How does a small protein hold on to a mostly helical surface where greasy patches alternate with hydroxyls, amides and charges? Nonpolar groups need cover from water, while any polar group that gets covered needs a new partner. The target here is the flagellar basal body rod protein FlgB from an unclassified Phycicoccus, and the binder is a 71-residue minibinder that meets it with two helices.

Target sequence: MIDPIGDSTFRVLGRALTGLSARQRTIADNVANLQTPGFKAGRIDFESSLASAWQDGGDPSSVAIRTTRDPSAGGLDGNNVDLDQETLAATETGLSYQLGVQAMTDRFKVLRTAMGGA

Starting binder: MSSEEVREKMKELKKEKEEEHRELMKKIEEASSEGGEGSAEEILKLPLEDKLKYQEKFRRLVKEIRESRRQ

Every structure and every effect on binding here comes from computational prediction, with nothing measured. Mutations are always in the binder, and each mutant is made from, and compared with, the best design so far.

Is p.Lys51Tyr worth ordering: should it bind better or worse than the starting design? Worse; predicted binding drops. Lys51, on the second helix, has no steady contact, whereas tyrosine lies against the target's Gly94 and Gln98. However, the binder's Lys17, Ile43 and Tyr54 each lose packing, so the ring may fit only at a cost elsewhere.

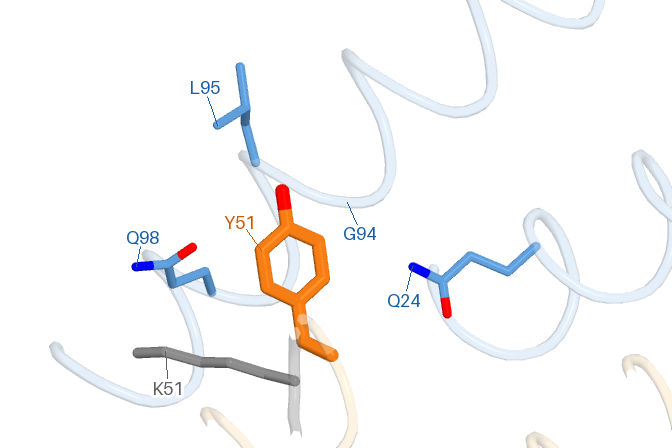
The p.Lys51Tyr site near the target's Gly94 and Gln98, with the old side chain gray, the new one orange and target residues blue. Throughout, dashed lines are the polar contacts of just the one model drawn; the discussion ignores those that don't recur across predictions.

Is p.Lys14Ala + p.His21Phe predicted to bind more tightly? No; it comes out far weaker, with no reliable pose. On the first helix, Lys14 forms a salt bridge with the target's Asp29, and His21 hydrogen-bonds to the target's Thr18 and Tyr97. Neither replacement can make those bonds, but this mutant cannot apportion the loss.

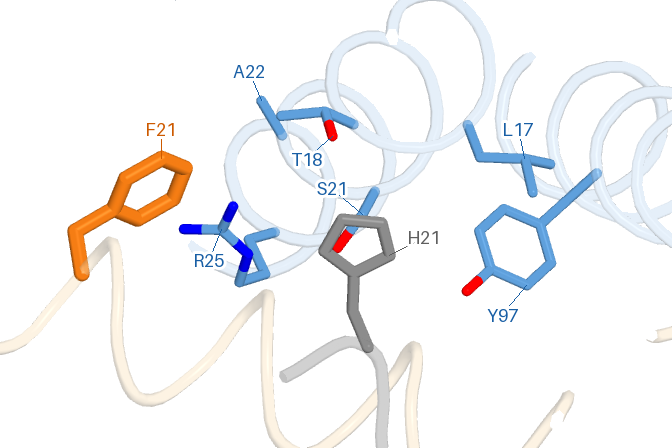
The p.His21Phe change laid onto the earlier pose, by the target's Leu17, Thr18, Ser21 and Tyr97.

What is the verdict on p.Ser3Asp + p.Val6Leu: help, hindrance or neither? A predicted hindrance. Near the binder's N-terminus, aspartate only grazes the target's Gln35, as serine does. Leucine packs more fully than valine on the target's Val31 and Ala32, while the binder's Ile43 leaves the target's Thr105. These contacts do not clearly explain the drop.

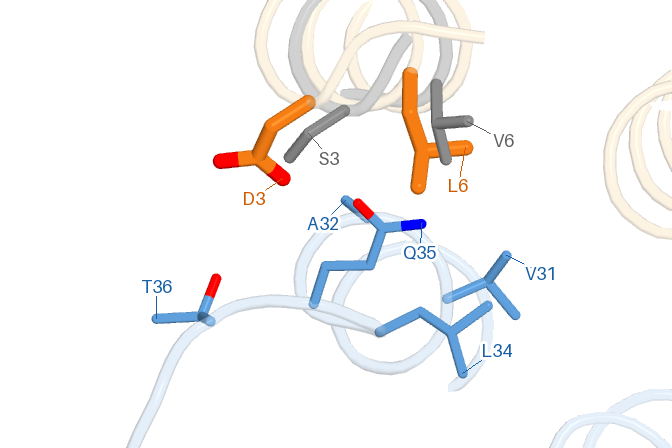
The p.Ser3Asp + p.Val6Leu sites beside the target's Val31, Ala32 and Gln35.

Is it correct to expect p.Met10Leu to outperform the best design so far? No; it underperforms in the model. Met10, on the first helix, covers the target's Ala28, Val31 and Ala32. The shorter, branched leucine loses Ala28, which suggests that this nonpolar patch requires reach as well as greasiness.

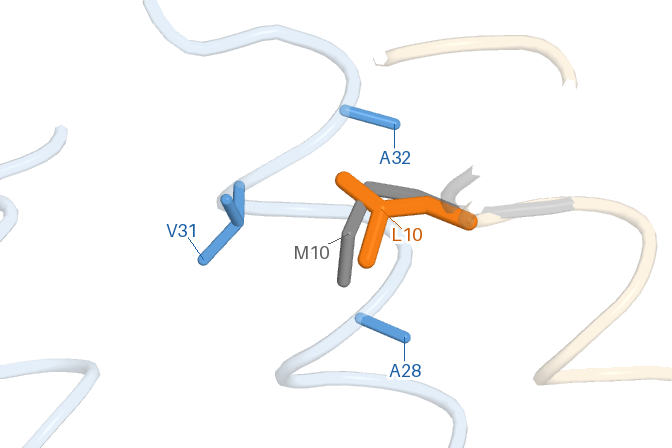
The p.Met10Leu site facing the target's Ala28, Val31 and Ala32.

Is p.Val6Glu + p.His21Phe a stronger binder in the model? No, it is predicted to be far weaker, and no pose is dependable. Glutamate introduces a charge where Val6 brushes the target's nonpolar Val31 and Ala32, and phenylalanine again removes the hydrogen-bonding ring of His21. The shared mutation is suspect, though not isolated here.

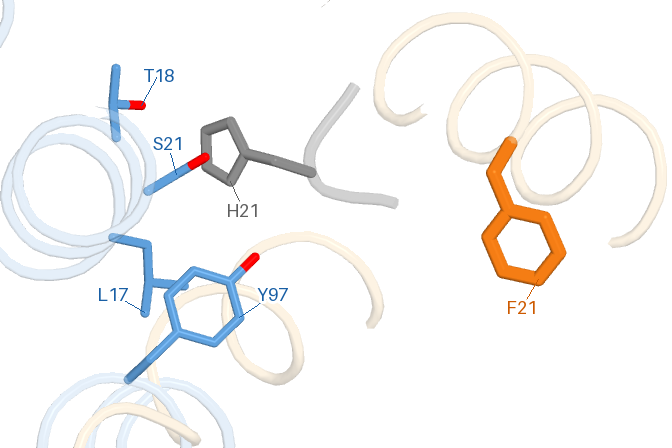
The p.His21Phe change superimposed on the earlier pose, near the target's Leu17, Thr18, Ser21 and Tyr97.

Would p.Leu24Ala be expected to bind better or worse? Worse; computed binding falls. Leu24, on the first helix, rests against the target's Tyr97, which alanine scarcely reaches. A lone methyl group probably leaves too much of that aromatic ring uncovered.

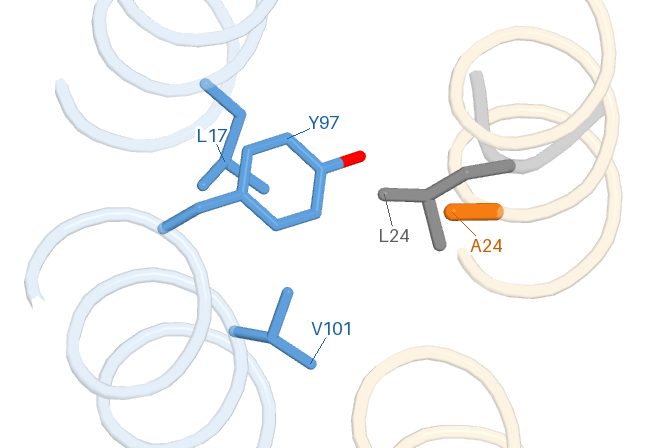
The p.Leu24Ala site with the target's Leu17, Tyr97 and Val101.

Does the model have p.His21Leu + p.Gln55Lys binding more tightly? No; predicted binding is much weaker, and the pose is uncertain. Leucine cannot replace the hydrogen bonds of His21. Gln55, on the second helix, only skims the target's Thr91, Gly94 and Leu95, so the histidine is the likelier loss, although the new charge could also hurt.

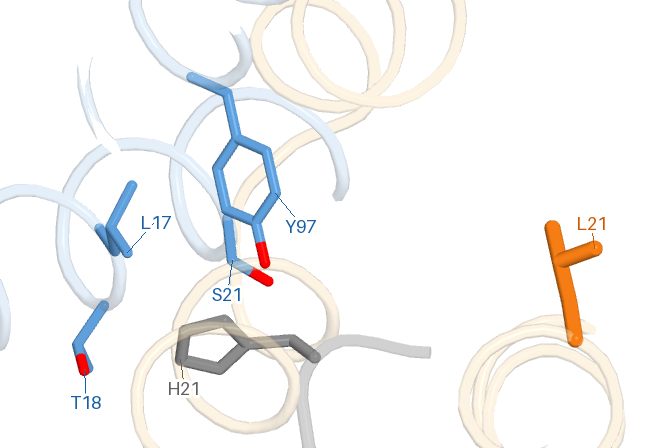
The p.His21Leu change laid onto the earlier pose, among the target's Leu17, Thr18, Ser21 and Tyr97.

Does p.Phe58Ile help, hinder or do neither? It is a large predicted hindrance, leaving no trustworthy pose. Phe58, on the second helix, spans the target's Ile27, Val31 and Ala90. Isoleucine is also nonpolar, but is presumably too short and differently shaped to fill the space of the ring.

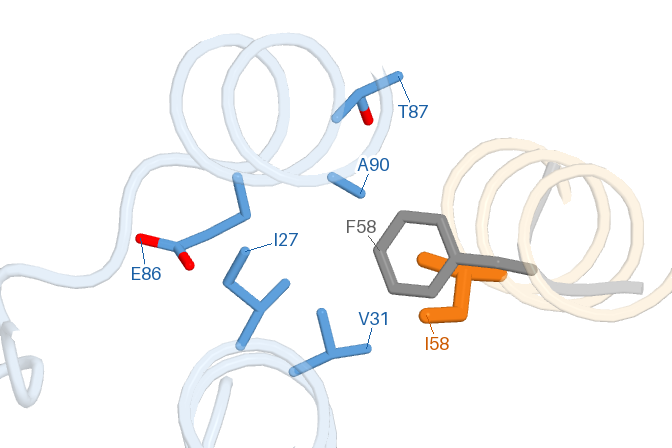
The p.Phe58Ile site near the target's Ile27, Val31 and Ala90.

Is it fair to expect p.Gln55Glu to beat the best design so far? No; predicted performance is on par. Like glutamine, glutamate makes only glancing contact around the target's Thr91 and Gly94. Such a loosely held side chain can probably keep its charge in water. The glutamine stays.

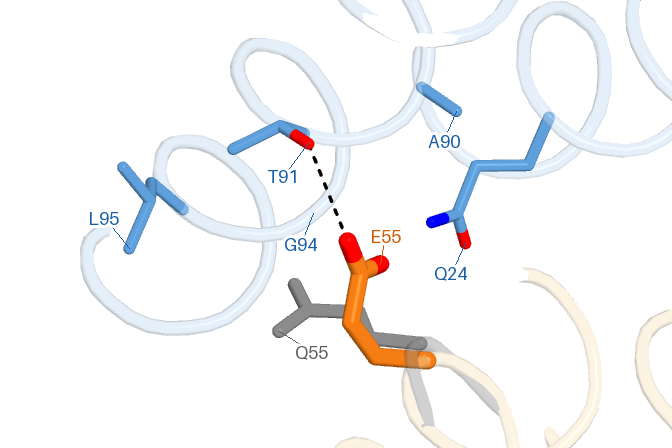
The p.Gln55Glu site beside the target's Gln24, Ala90, Thr91, Gly94 and Leu95.

Is p.Met25Lys a stronger binder by prediction? No, it is expected to bind about as well. Met25, on the first helix, lightly touches the target's Gly14, Leu17 and Thr18, and lysine brushes only Thr18. There seems to be little packing to lose, and the methionine remains.

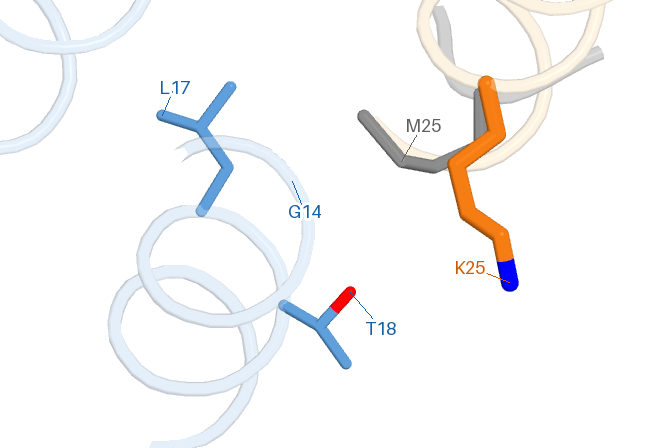
The p.Met25Lys site with the target's Gly14, Leu17 and Thr18.

Should an order for p.Leu52Thr yield a better binder or a worse one? Neither; the prediction is about the same. Leu52, on the second helix, packs against the target's Gln98, while threonine hardly meets it. That contact with a polar side chain appears to be worth little. The mutation is not kept.

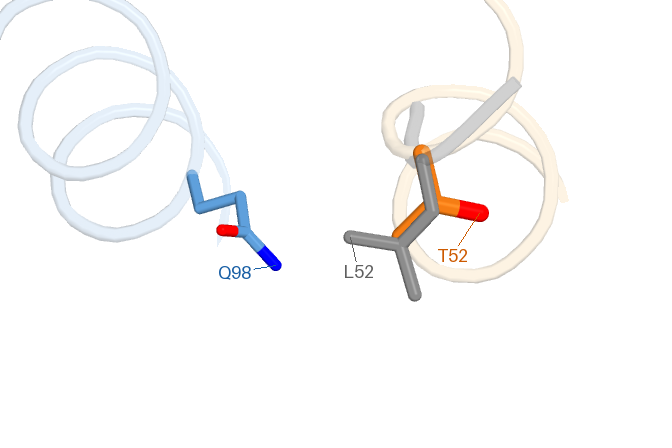
The p.Leu52Thr site next to the target's Gln98.

Is p.Ala40Met modelled as binding more tightly? No, predicted binding is essentially unchanged. Ala40, early in the second helix, touches the target's Phe108, and methionine also reaches the target's Phe10. Sulfur suits aromatic neighbors, but the binder's Ile43 loses the target's Thr105, perhaps offsetting the gain. Alanine is retained.

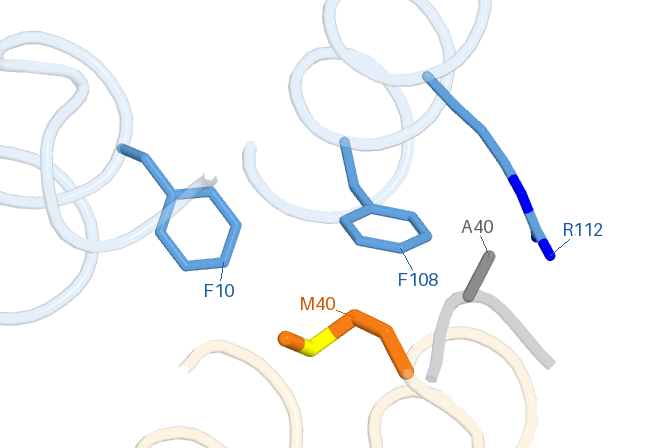
The p.Ala40Met site near the target's Phe10, Phe108 and Arg112.

What is the verdict on p.Met10Trp + p.Tyr54Gln? A severe hindrance by prediction, with no convincing pose. Tryptophan may be too bulky for the patch that Met10 covers. Glutamine also replaces the second helix's Tyr54, which packs on the target's Gln24 and hydrogen-bonds to its backbone. Either mutation could be responsible.

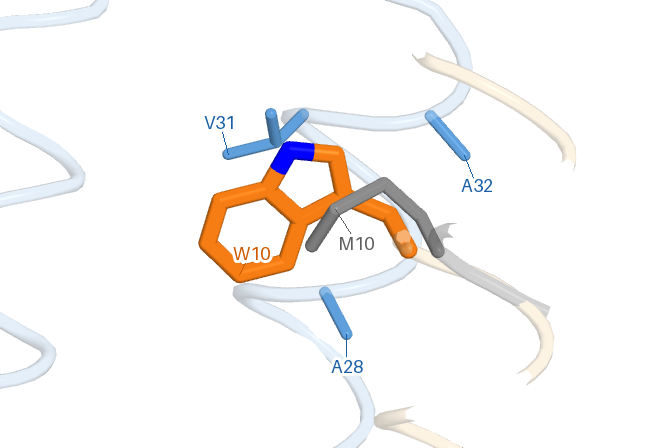
The p.Met10Trp site facing the target's Ala28, Val31 and Ala32.

Is it correct to expect p.Met10Phe + p.Arg59Leu to outperform the best design so far? Yes; it does so in the model, and both mutations are carried forward. Phenylalanine keeps the target's Ala28, Val31 and Ala32 covered, now with a flat, rigid ring. On the second helix, Arg59 grazes the target's Thr91, and leucine grazes Thr87 as well. The binder's Gln55 gains a hydrogen bond to the target's Thr91, and its Lys17 gains one to the target's Gln24. The credit belongs to the pair.

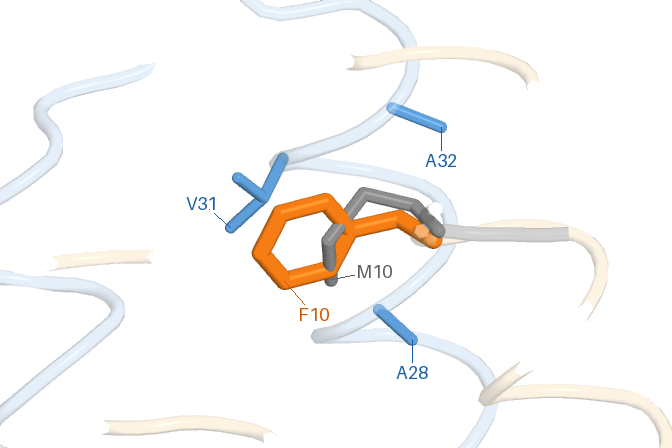
The p.Met10Phe site against the target's Ala28, Val31 and Ala32.

Is p.His21Thr + p.Leu24Trp expected to be a stronger binder? No, it is far weaker in the model. Threonine hydrogen-bonds to the target's Ser21 but loses the histidine's bonds to Thr18 and Tyr97. Tryptophan packs on the target's Leu17 instead of Tyr97. Both mutations thus abandon that tyrosine, a plausible cause of the drop.

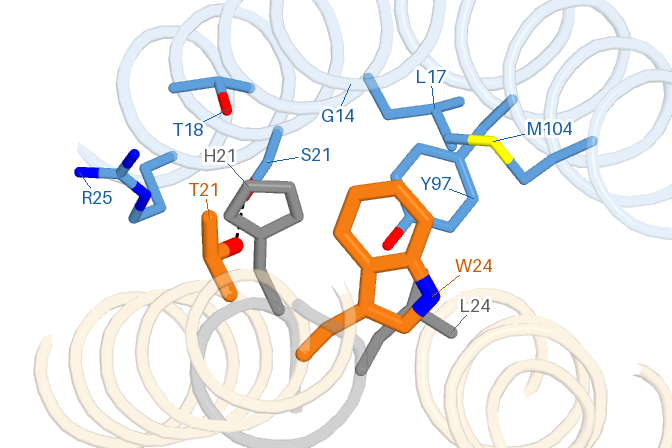
The p.His21Thr + p.Leu24Trp sites with the target's Leu17, Thr18, Ser21 and Tyr97.

Is p.Pro47Ser worth ordering: should it bind better or worse? Better; predicted binding improves, and this becomes the best design so far. Pro47, within the second helix, has no lasting contact, whereas serine hydrogen-bonds to the target's Gln98 and packs on its Val101. Removing proline also restores a backbone NH, which may let the helix settle. Nearby, the binder's Ala40 and Leu44 gain the target's Thr105 and Gln102, respectively, although its Lys17 loses contacts.

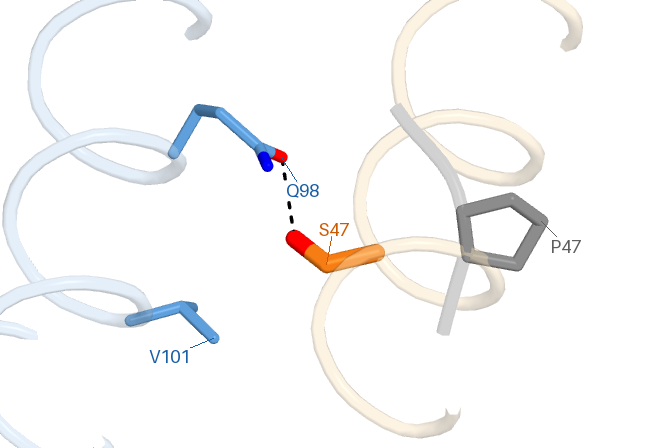
The p.Pro47Ser site by the target's Gln98 and Val101, with the old binder laid onto the new pose.

Does p.Val6Ile + p.Lys51Met bind more tightly in the prediction? No; computed binding is essentially unchanged. Isoleucine touches the target's Ala32 just as valine now does. Lys51 by now packs on the target's Gly94 and Gln98, and methionine adds Leu95. The extra nonpolar contact seems to buy little, and neither mutation is kept.

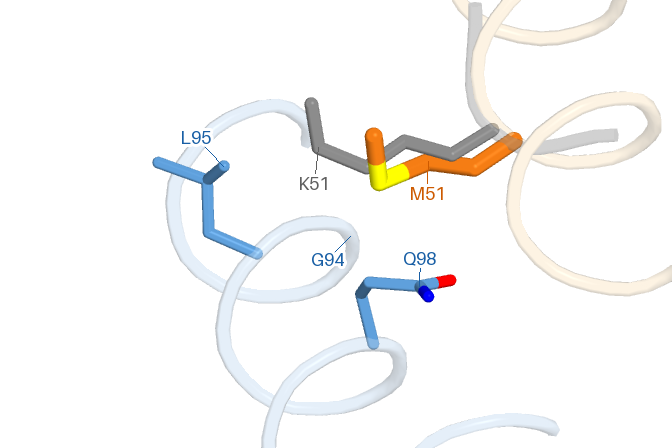
The p.Lys51Met site beside the target's Gly94, Leu95 and Gln98.

Is p.His21Phe on its own a help, a hindrance or neither? A large predicted hindrance. Phenylalanine preserves the histidine's packing on the target's Leu17, Thr18, Ser21 and Tyr97, but cannot hydrogen-bond to Thr18 or Tyr97. With the mutation isolated, the natural inference is that these hydroxyls need a polar partner. That also fits the earlier mutants with phenylalanine, leucine or threonine here.

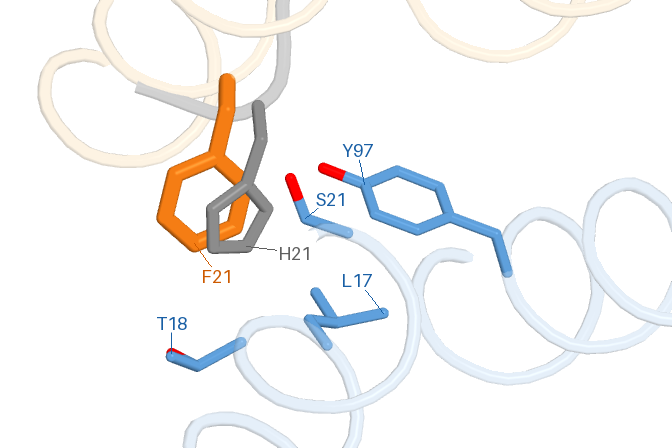
The p.His21Phe site among the target's Leu17, Thr18, Ser21 and Tyr97.

Can p.Ile28Leu + p.Glu37Pro be expected to outperform the best design so far? No; modelled performance is on par. At position 28 of the first helix, leucine keeps the target's Met104 and trades the target's Phe10 for Phe108, one aromatic neighbor for another. In the loop, Glu37 has no regular contact and proline merely brushes the target's Arg112. Neither is adopted.

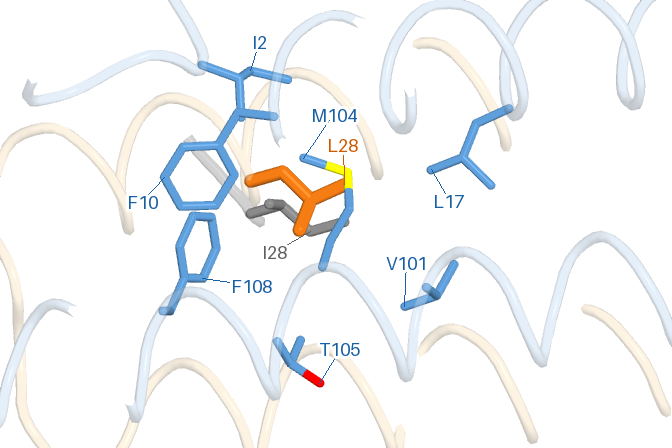
The p.Ile28Leu site near the target's Phe10, Met104 and Phe108.

The best design overall carries p.Met10Phe + p.Pro47Ser + p.Arg59Leu. It is predicted to bind far better than the starting design, with a confidently modelled interface.

Final binder: MSSEEVREKFKELKKEKEEEHRELMKKIEEASSEGGEGSAEEILKLSLEDKLKYQEKFLRLVKEIRESRRQ

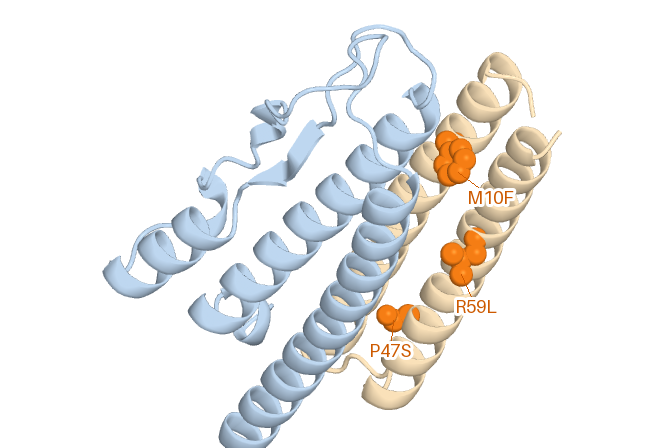
The final complex, with the target pale blue, the binder pale orange and the side chains that differ from the start as orange spheres.

What, then, does this target want? Above all, the predictions favor histidine at binder position 21, bonded to the target's Thr18 and Tyr97, and phenylalanine at 58, against the target's Ile27 and Ala90. They also favor leucine at 24 to cover the target's Tyr97, and serine rather than proline at 47 to meet its Gln98. Binder position 10 suits a side chain that spans the target's Ala28, Val31 and Ala32: methionine does better than leucine, and phenylalanine does best, though tested only with Leu59. The binder's Lys14 and Arg66 keep salt bridges to the target's Asp29 and Asp84, and its Tyr54 lies on the target's Gln24, but none is tested alone.

Binder positions 25, 40, 52 and 55 each accept a substitution with little predicted effect. The predictions argue against removing the histidine's hydrogen bonds, shrinking the side chains at 24 or 58, placing tyrosine at 51, and assuming that added contact must mean tighter binding.